Side-chain variants of a minibinder against TnpV

The target was the TnpV protein from Eubacteriales.

Target sequence: MKIEYVKVGDYYIPALTVPNKKYNIGKYGRLHREFLKKYCPSIYTTKLMDGTLLEYLEEIDAQAKDMVDRLVKDLAVKSGITEELKSTDQMKWVGLMNMFKHTAEEFVISEIVYGLSPSRKNRQKKEVKNGMNRSIS

Starting binder sequence: SDPLLMIKNLKDAYLPHMSNEVLQRLAAVADVVADFKDSGELDAKKLRREARNFLRAVERDVPSAKVRGEIRETLLAIVGEALRKANQ

Modelled complex:
Amino acid sequence: MKIEYVKVGDYYIPALTVPNKKYNIGKYGRLHREFLKKYCPSIYTTKLMDGTLLEYLEEIDAQAKDMVDRLVKDLAVKSGITEELKSTDQMKWVGLMNMFKHTAEEFVISEIVYGLSPSRKNRQKKEVKNGMNRSIS
Amino acid sequence: SDPLLMIKNLKDAYLPHMSNEVLQRLAAVADVVADFKDSGELDAKKLRREARNFLRAVERDVPSAKVRGEIRETLLAIVGEALRKANQ
């Protein structure tokens, strides 16, 4: 098989590079990356070497951010915190919203960021996909 | 170019020539580059060390001198690109 090369700087590399894609990975995706490296190194290395790691981390980060935002809103509603408080006592409002965010983050980190499988459907898809995957049922 | 994707392309291009040890050493280089993308700080000393360990494994395990040379030049280009991005 012939391997095409392109020049990058003073070197030649295989011409298998696709156009650069930017990934939006925030703090939850970065925490999940560290979790995988430390506690799930085989999964981490597989995703790293298959080129799927960054897309996966972006998905986890987006899921985590979305859940934190929803939980903060729910906590604010249940606690009676309104935009009026923001107008009349901004420092108290900020303090309460920061407290809600901390509470929401603890939950989201335990449920999404420190998890290996986002849903039970992924385990079932492993059984069906390609017929070559093997999982212990 | 993205040095992490360049590593994937190196692996895909030369996979039939790579022993398990060569692949493990390439993953160690990739991990340093991924740390850089995550933290914004490149550990250049660790990068050079892991690159050297990879190249030693290639010299030991890849029998074709032509293939060894191509792998070496490609990895050095990847290391160079990571170092250039670290200075942005």
């Amino acid at each position: 098989m012939k391997i095409e090369y392109v020049k990058v700087g003073d070197y030649y590399i295989p011409a298998l590079t696709v156009p650069n894609k930017k990934y939006n990975i925030g703090k939850y995706g970065r925490l999940h990356r560290e979790f995988l490296k430390k506690y799930c190194p085989s999964i981490y290395t597989t995703k790293l070497m298959d080129g799927t790691l960054l897309e996966y981390l972006e998905e986890i980060d987006a899921q985590a951010k979305d859940m934190v935002d929803r939980l903060v809103k729910d906590l604010a509603v249940k606690s009676g915190i309104t935009e009026e408080l923001k107008s009349t006592d901004q420092m108290k409002w900020v303090g309460l919203m920061n407290m809600f965010k901390h509470t929401a983050e603890e939950f989201v980190i335990s449920e999404i960021v420190y998890g290996l499988s986002p849903s039970r459907k992924n385990r079932q898809k492993k059984e069906v996909k390609n017929g070559m995957n093997r999982s212990i049922s | 170019s993205d040095p992490l994707l360049m590593i994937k392309n190196l692996k895909d291009a030369y996979l039939p020539h790579m022993s398990n040890e060569v692949l493990q050493r390439l993953a160690a280089v990739a991990d340093v580059v991924a740390d850089f993308k995550d933290s914004g700080e490149l550990d250049a000393k660790k990068l050079r060390r892991e690159a050297r360990n990879f190249l030693r494994a290639v010299e030991r395990d890849v029998p074709s001198a032509k293939v060894r040379g191509e792998i070496r030049e490609t990895l050095l280009a990847i290391v160079g690109e990571a170092l250039r991005k670290a200075n942005q």

Nothing was measured experimentally; all structures and binding effects are computational predictions.

In the first round, the binder's T74I variant showed neither gain nor loss in predicted binding. The starting design had no reliable placement on the target, whereas the variant set Ile74, on helix 4, against target Ile13. This hydrophobic contact brought no clear advantage, and the starting design remained the baseline.

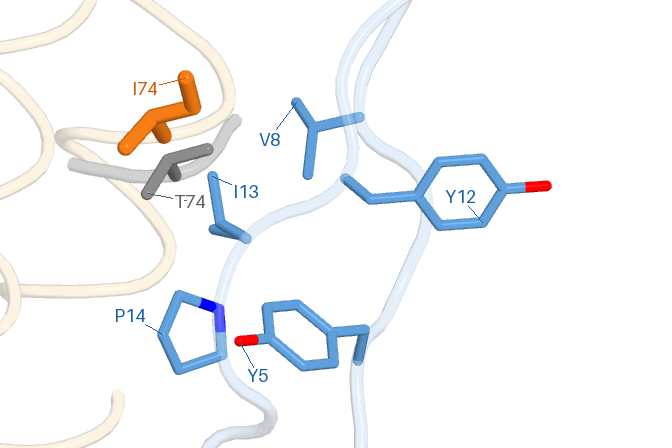
T74I near target Val8, Tyr12 and Ile13, with the old side chain in gray, the new one in orange and target residues in blue. The close-ups each come from a single predicted structure, whose polar contacts are dashed; only those that persist from model to model count as bonds in the text.

The computed result for D31W, on helix 2, was a loss. A large aromatic ring replaced a small acid, but neither version settled on the target, so no contact explained the decline.

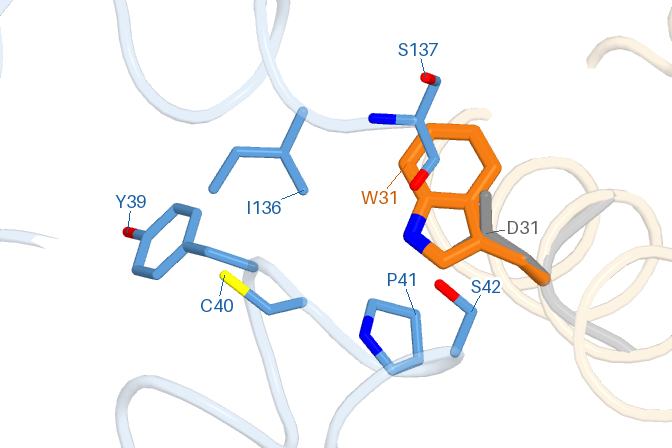
D31W near target Tyr39, Cys40 and Pro41, with the old binder superimposed on the new pose.

With A30Y installed on the same helix, the design was predicted to be an inferior binder. Its placement stayed uncertain with tyrosine, and alanine was retained.

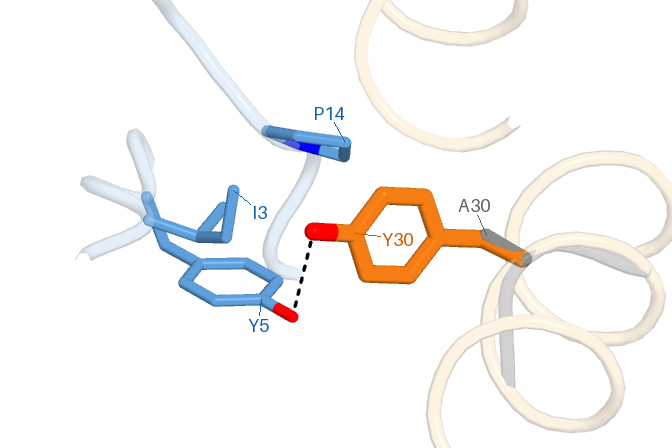
A30Y near target Ile3, Tyr5 and Pro14, with the old binder superimposed on the new pose.

Modelled binding after A34E, one turn further along helix 2, was weaker. The mutation added both length and negative charge without producing a defined interface, and it was discarded.

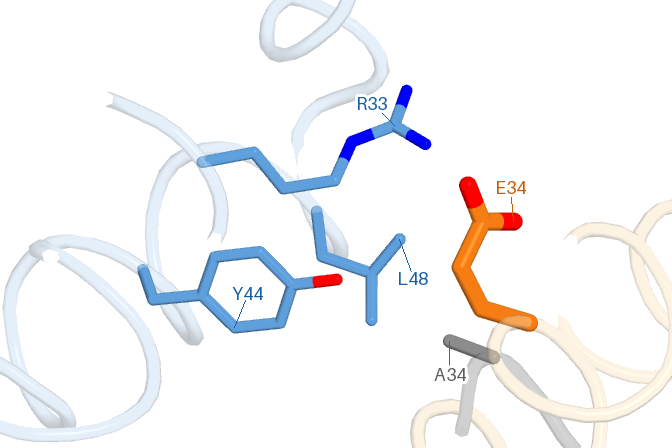
A34E with target Arg33, Tyr44 and Leu48.

The predicted effect of A34Q on binding was a reduction. Again there were no dependable contacts to interpret. Because glutamine resembles glutamate in size but is neutral, charge alone seemed unlikely to explain the two losses.

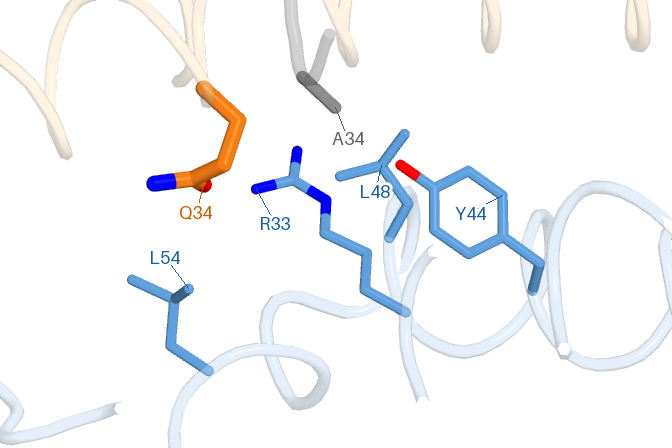
A34Q with target Arg33, Tyr44, Leu48 and Leu54.

The sixth round paired N9L on helix 1 with A30F, and the computed effect was unfavorable. The complex remained poorly defined. Both designs with an aromatic ring at binder position 30 had now fared worse, although here the ring's effect could not be separated from that of Leu9.

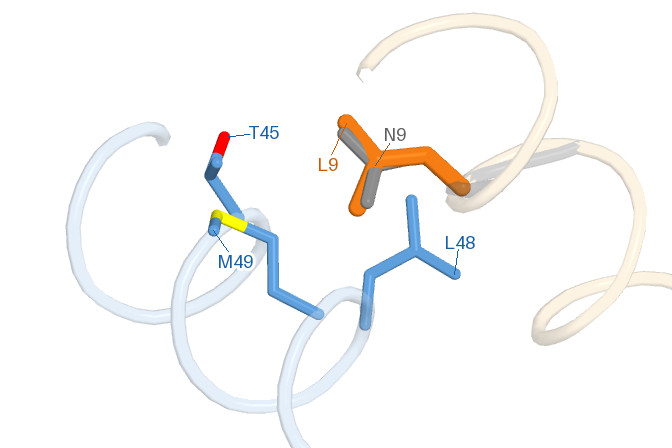
N9L near target Thr45, Leu48 and Met49, with the old binder superimposed on the new pose.

The variant combining A34L with A77G, on helix 4, was predicted to bind about as well as the baseline. Enlarging one alanine and stripping the methyl group from the other left the binding mode unresolved, and neither mutation was kept.

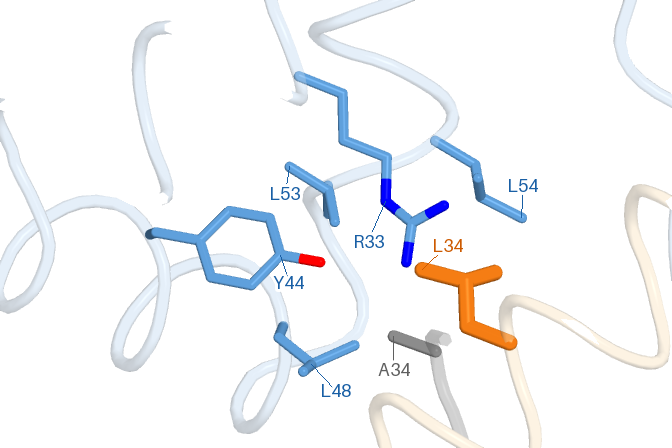
A34L with target Arg33, Tyr44, Leu48 and Leu54.

For A77L, the prediction was a gain in binding. Where the alanine design had lacked a reliable placement, binder Leu77 rested against Val8 on a target strand. Leucine plausibly reached a nonpolar surface that alanine and glycine were too short to cover. This variant became the baseline.

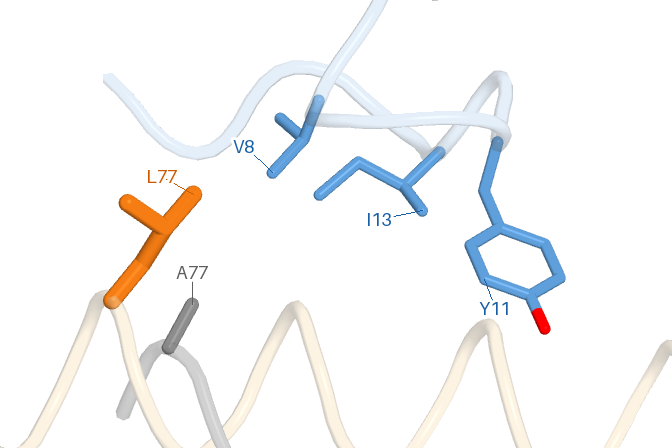
A77L with target Val8, Tyr11 and Ile13.

With A34L and G69A installed, the design was expected to be a far inferior binder. Binder Ala34 had grazed target Arg33 and Leu48, and Gly69, on helix 4, had grazed target Tyr11; afterwards the binder could no longer be placed with confidence. Crowding at either site was a possible cause. A34L had appeared in a neutral pair earlier, but against a baseline with no defined interface to disturb. Both mutations were dropped.

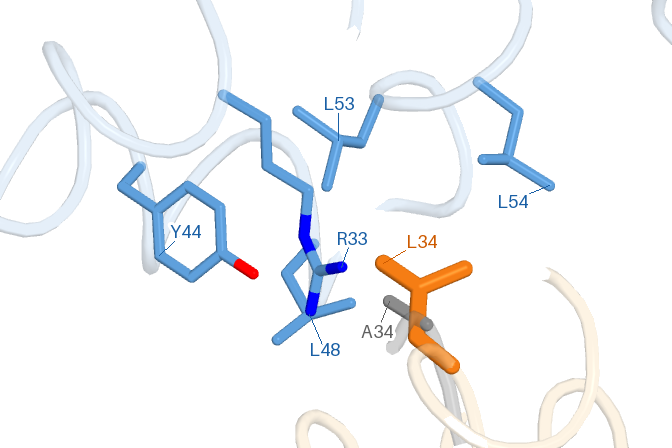
A34L with target Arg33, Tyr44, Leu48 and Leu53.

Predicted binding after L23Y and K85Q was far stronger. On helix 2, Leu23 had made no consistent contact, whereas Tyr23 lay against target Met49, whose flexible, sulfur-bearing side chain suits an aromatic partner. On helix 4, Gln85 preserved the hydrogen bond that lysine had made to target Asn20.

Elsewhere, binder Ser1 gained a hydrogen bond to the backbone of target Leu16, binder Lys37 gained one to target Asn20, and binder Leu77 reached target Leu16. Hydrogen bonds from the backbones of binder Asp2 and Asp31 to target Asn20 and Arg33, respectively, disappeared, as did the contact of binder Asp38 with target Arg30. The tyrosine contact was suggestive, but neither mutation was tested alone. Both entered the baseline.

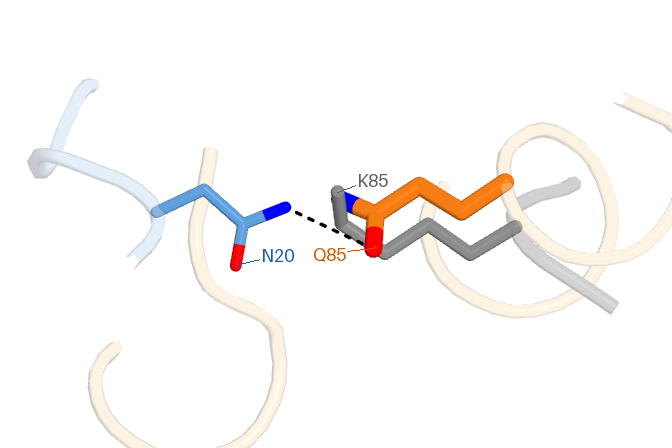
K85Q with target Asn20.

The computed effect of D12E, on helix 1, was neutral. Asp12 had leaned on target Ile3, while the longer Glu12 only brushed target Met1 and Ile3. Binder Lys11 gained a hydrogen bond to the backbone of target Met49, which may have offset the looser contact. Aspartate was retained.

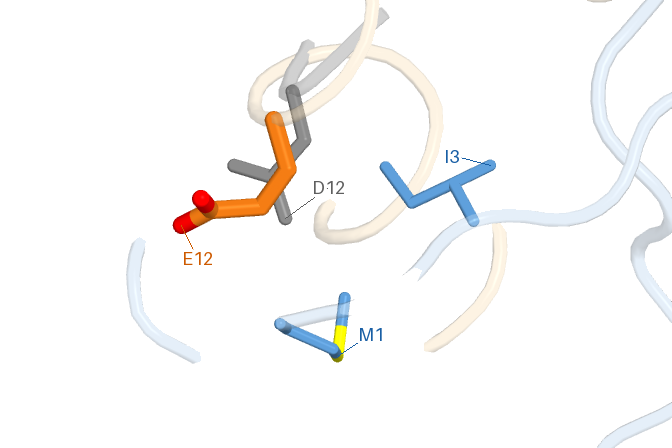
D12E with target Met1 and Ile3.

The twelfth round introduced D38I on helix 2, and the predicted effect was favorable. Asp38 had made only glancing contact with target Ile25, Arg30 and Arg33, whereas Ile38 nestled against these residues and target Leu54. Despite its arginines, this site apparently preferred a hydrophobic group, probably because their aliphatic stems formed a nonpolar surface with the neighbouring isoleucine and leucine.

The backbone of binder Asp31 also regained its hydrogen bond to target Arg33. Binder Ser1 lost a hydrogen bond to the backbone of target Val18, and binder Glu70 and Thr74 lost contact with target Tyr11 and Leu16, respectively. D38I was carried forward.

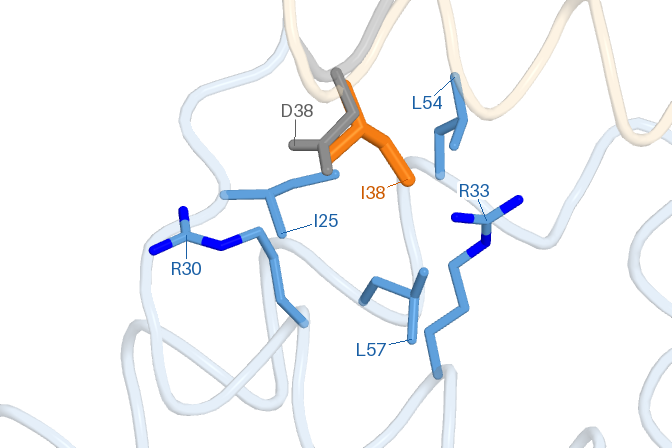
D38I with target Ile25, Arg30, Arg33 and Leu54.

The D35Y variant gave no gain and no loss in modelled binding. On helix 2, the salt bridge from Asp35 to target Arg33 gave way to a tyrosine lying against the same arginine. The binder shifted, its Ile38 backbone gained a hydrogen bond to target Arg30, and target Arg33 lost both its packing with binder Ile38 and its hydrogen bond to the binder's Asp31 backbone. These exchanges appeared to cancel, and the baseline stood.

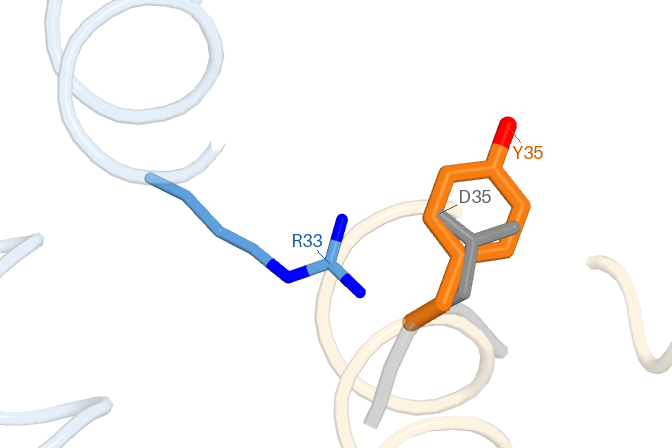
D35Y with target Arg33.

The prediction for E70D, on helix 4, was essentially no change. Glu70 had contacted target Val8 and Gly9 and hydrogen-bonded to the latter's backbone, while the shorter Asp70 sat near the like charge of target Asp10. The contacts did not explain why this was tolerated, and glutamate stayed.

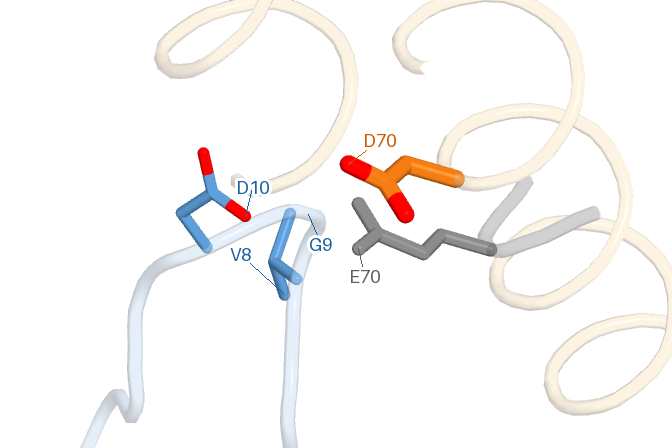
E70D with target Val8, Gly9 and Asp10.

With K8V and Q85T installed, the design was computed to be an equivalent binder. On helix 1, Val8 kept the lysine's contact with target Asp50 and added target Met49, while binder Thr85 merely skimmed target Asn20, giving up the hydrogen bond. Binder Asp35 gained packing against target Arg33, but binder Lys11 lost its salt bridge to target Asp50. Added packing may have balanced the lost polar contacts, and neither mutation was adopted.

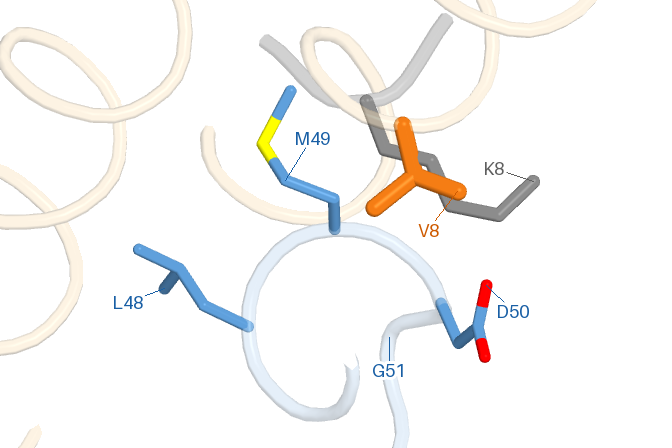
K8V with target Leu48, Met49, Asp50 and Gly51.

Predicted binding after D2Q and D31F was far weaker. Asp2, in the binder's N-terminal loop, had rested on target Asn20, whereas Gln2 found no lasting partner. Binder Asp31 had formed salt bridges with target Arg33 and Lys37, a hydrogen bond to target Tyr44, and another from its backbone to that arginine. Phe31 lay against target Lys37 and Tyr44 but made none of these polar interactions, and binder Ile38 lost contact with target Ile25. Loss of the charged network was the likeliest cause, although D2Q may have contributed. The pair was rejected.

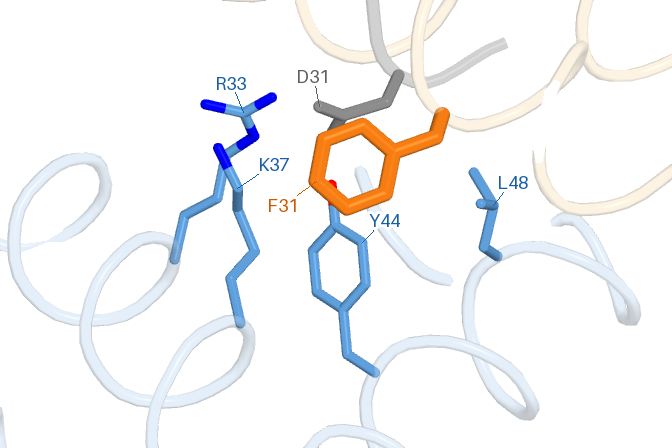
D31F with target Arg33, Lys37, Tyr44 and Leu48.

The best design was therefore that of the twelfth round, carrying L23Y, D38I, A77L and K85Q. It ranked far above the start in predicted binding and had a confidently modelled interface.

Final binder sequence: SDPLLMIKNLKDAYLPHMSNEVYQRLAAVADVVADFKISGELDAKKLRREARNFLRAVERDVPSAKVRGEIRETLLLIVGEALRQANQ

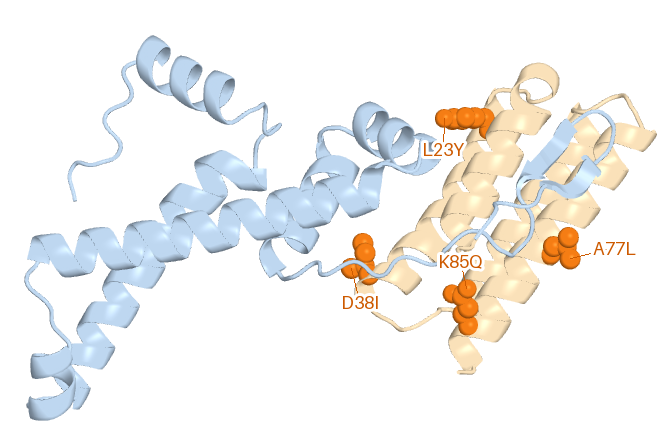
The final complex, with the target in pale blue, the binder in pale orange and the side chains that differ from the start as orange spheres.

Overall, the predictions favored an interface centred on binder helix 2: a branched hydrophobic residue at position 38 against target Ile25, Arg30, Arg33 and Leu54, and an acid at 31 facing target Arg33, Lys37 and Tyr44. Tyrosine at 23, against target Met49, and glutamine at 85, bonded to target Asn20, were favored as a pair. Leucine was preferred at 77, although its earlier contacts were not among those defining the final interface.

Binder positions 8, 12, 35, 70, 74 and 85 tolerated alternatives without predicted benefit. The predictions argued for keeping alanine at 30 and 34, and against aromatic rings at 30 or 31, glutamate or glutamine at 34, and enlarging 34 and 69 together.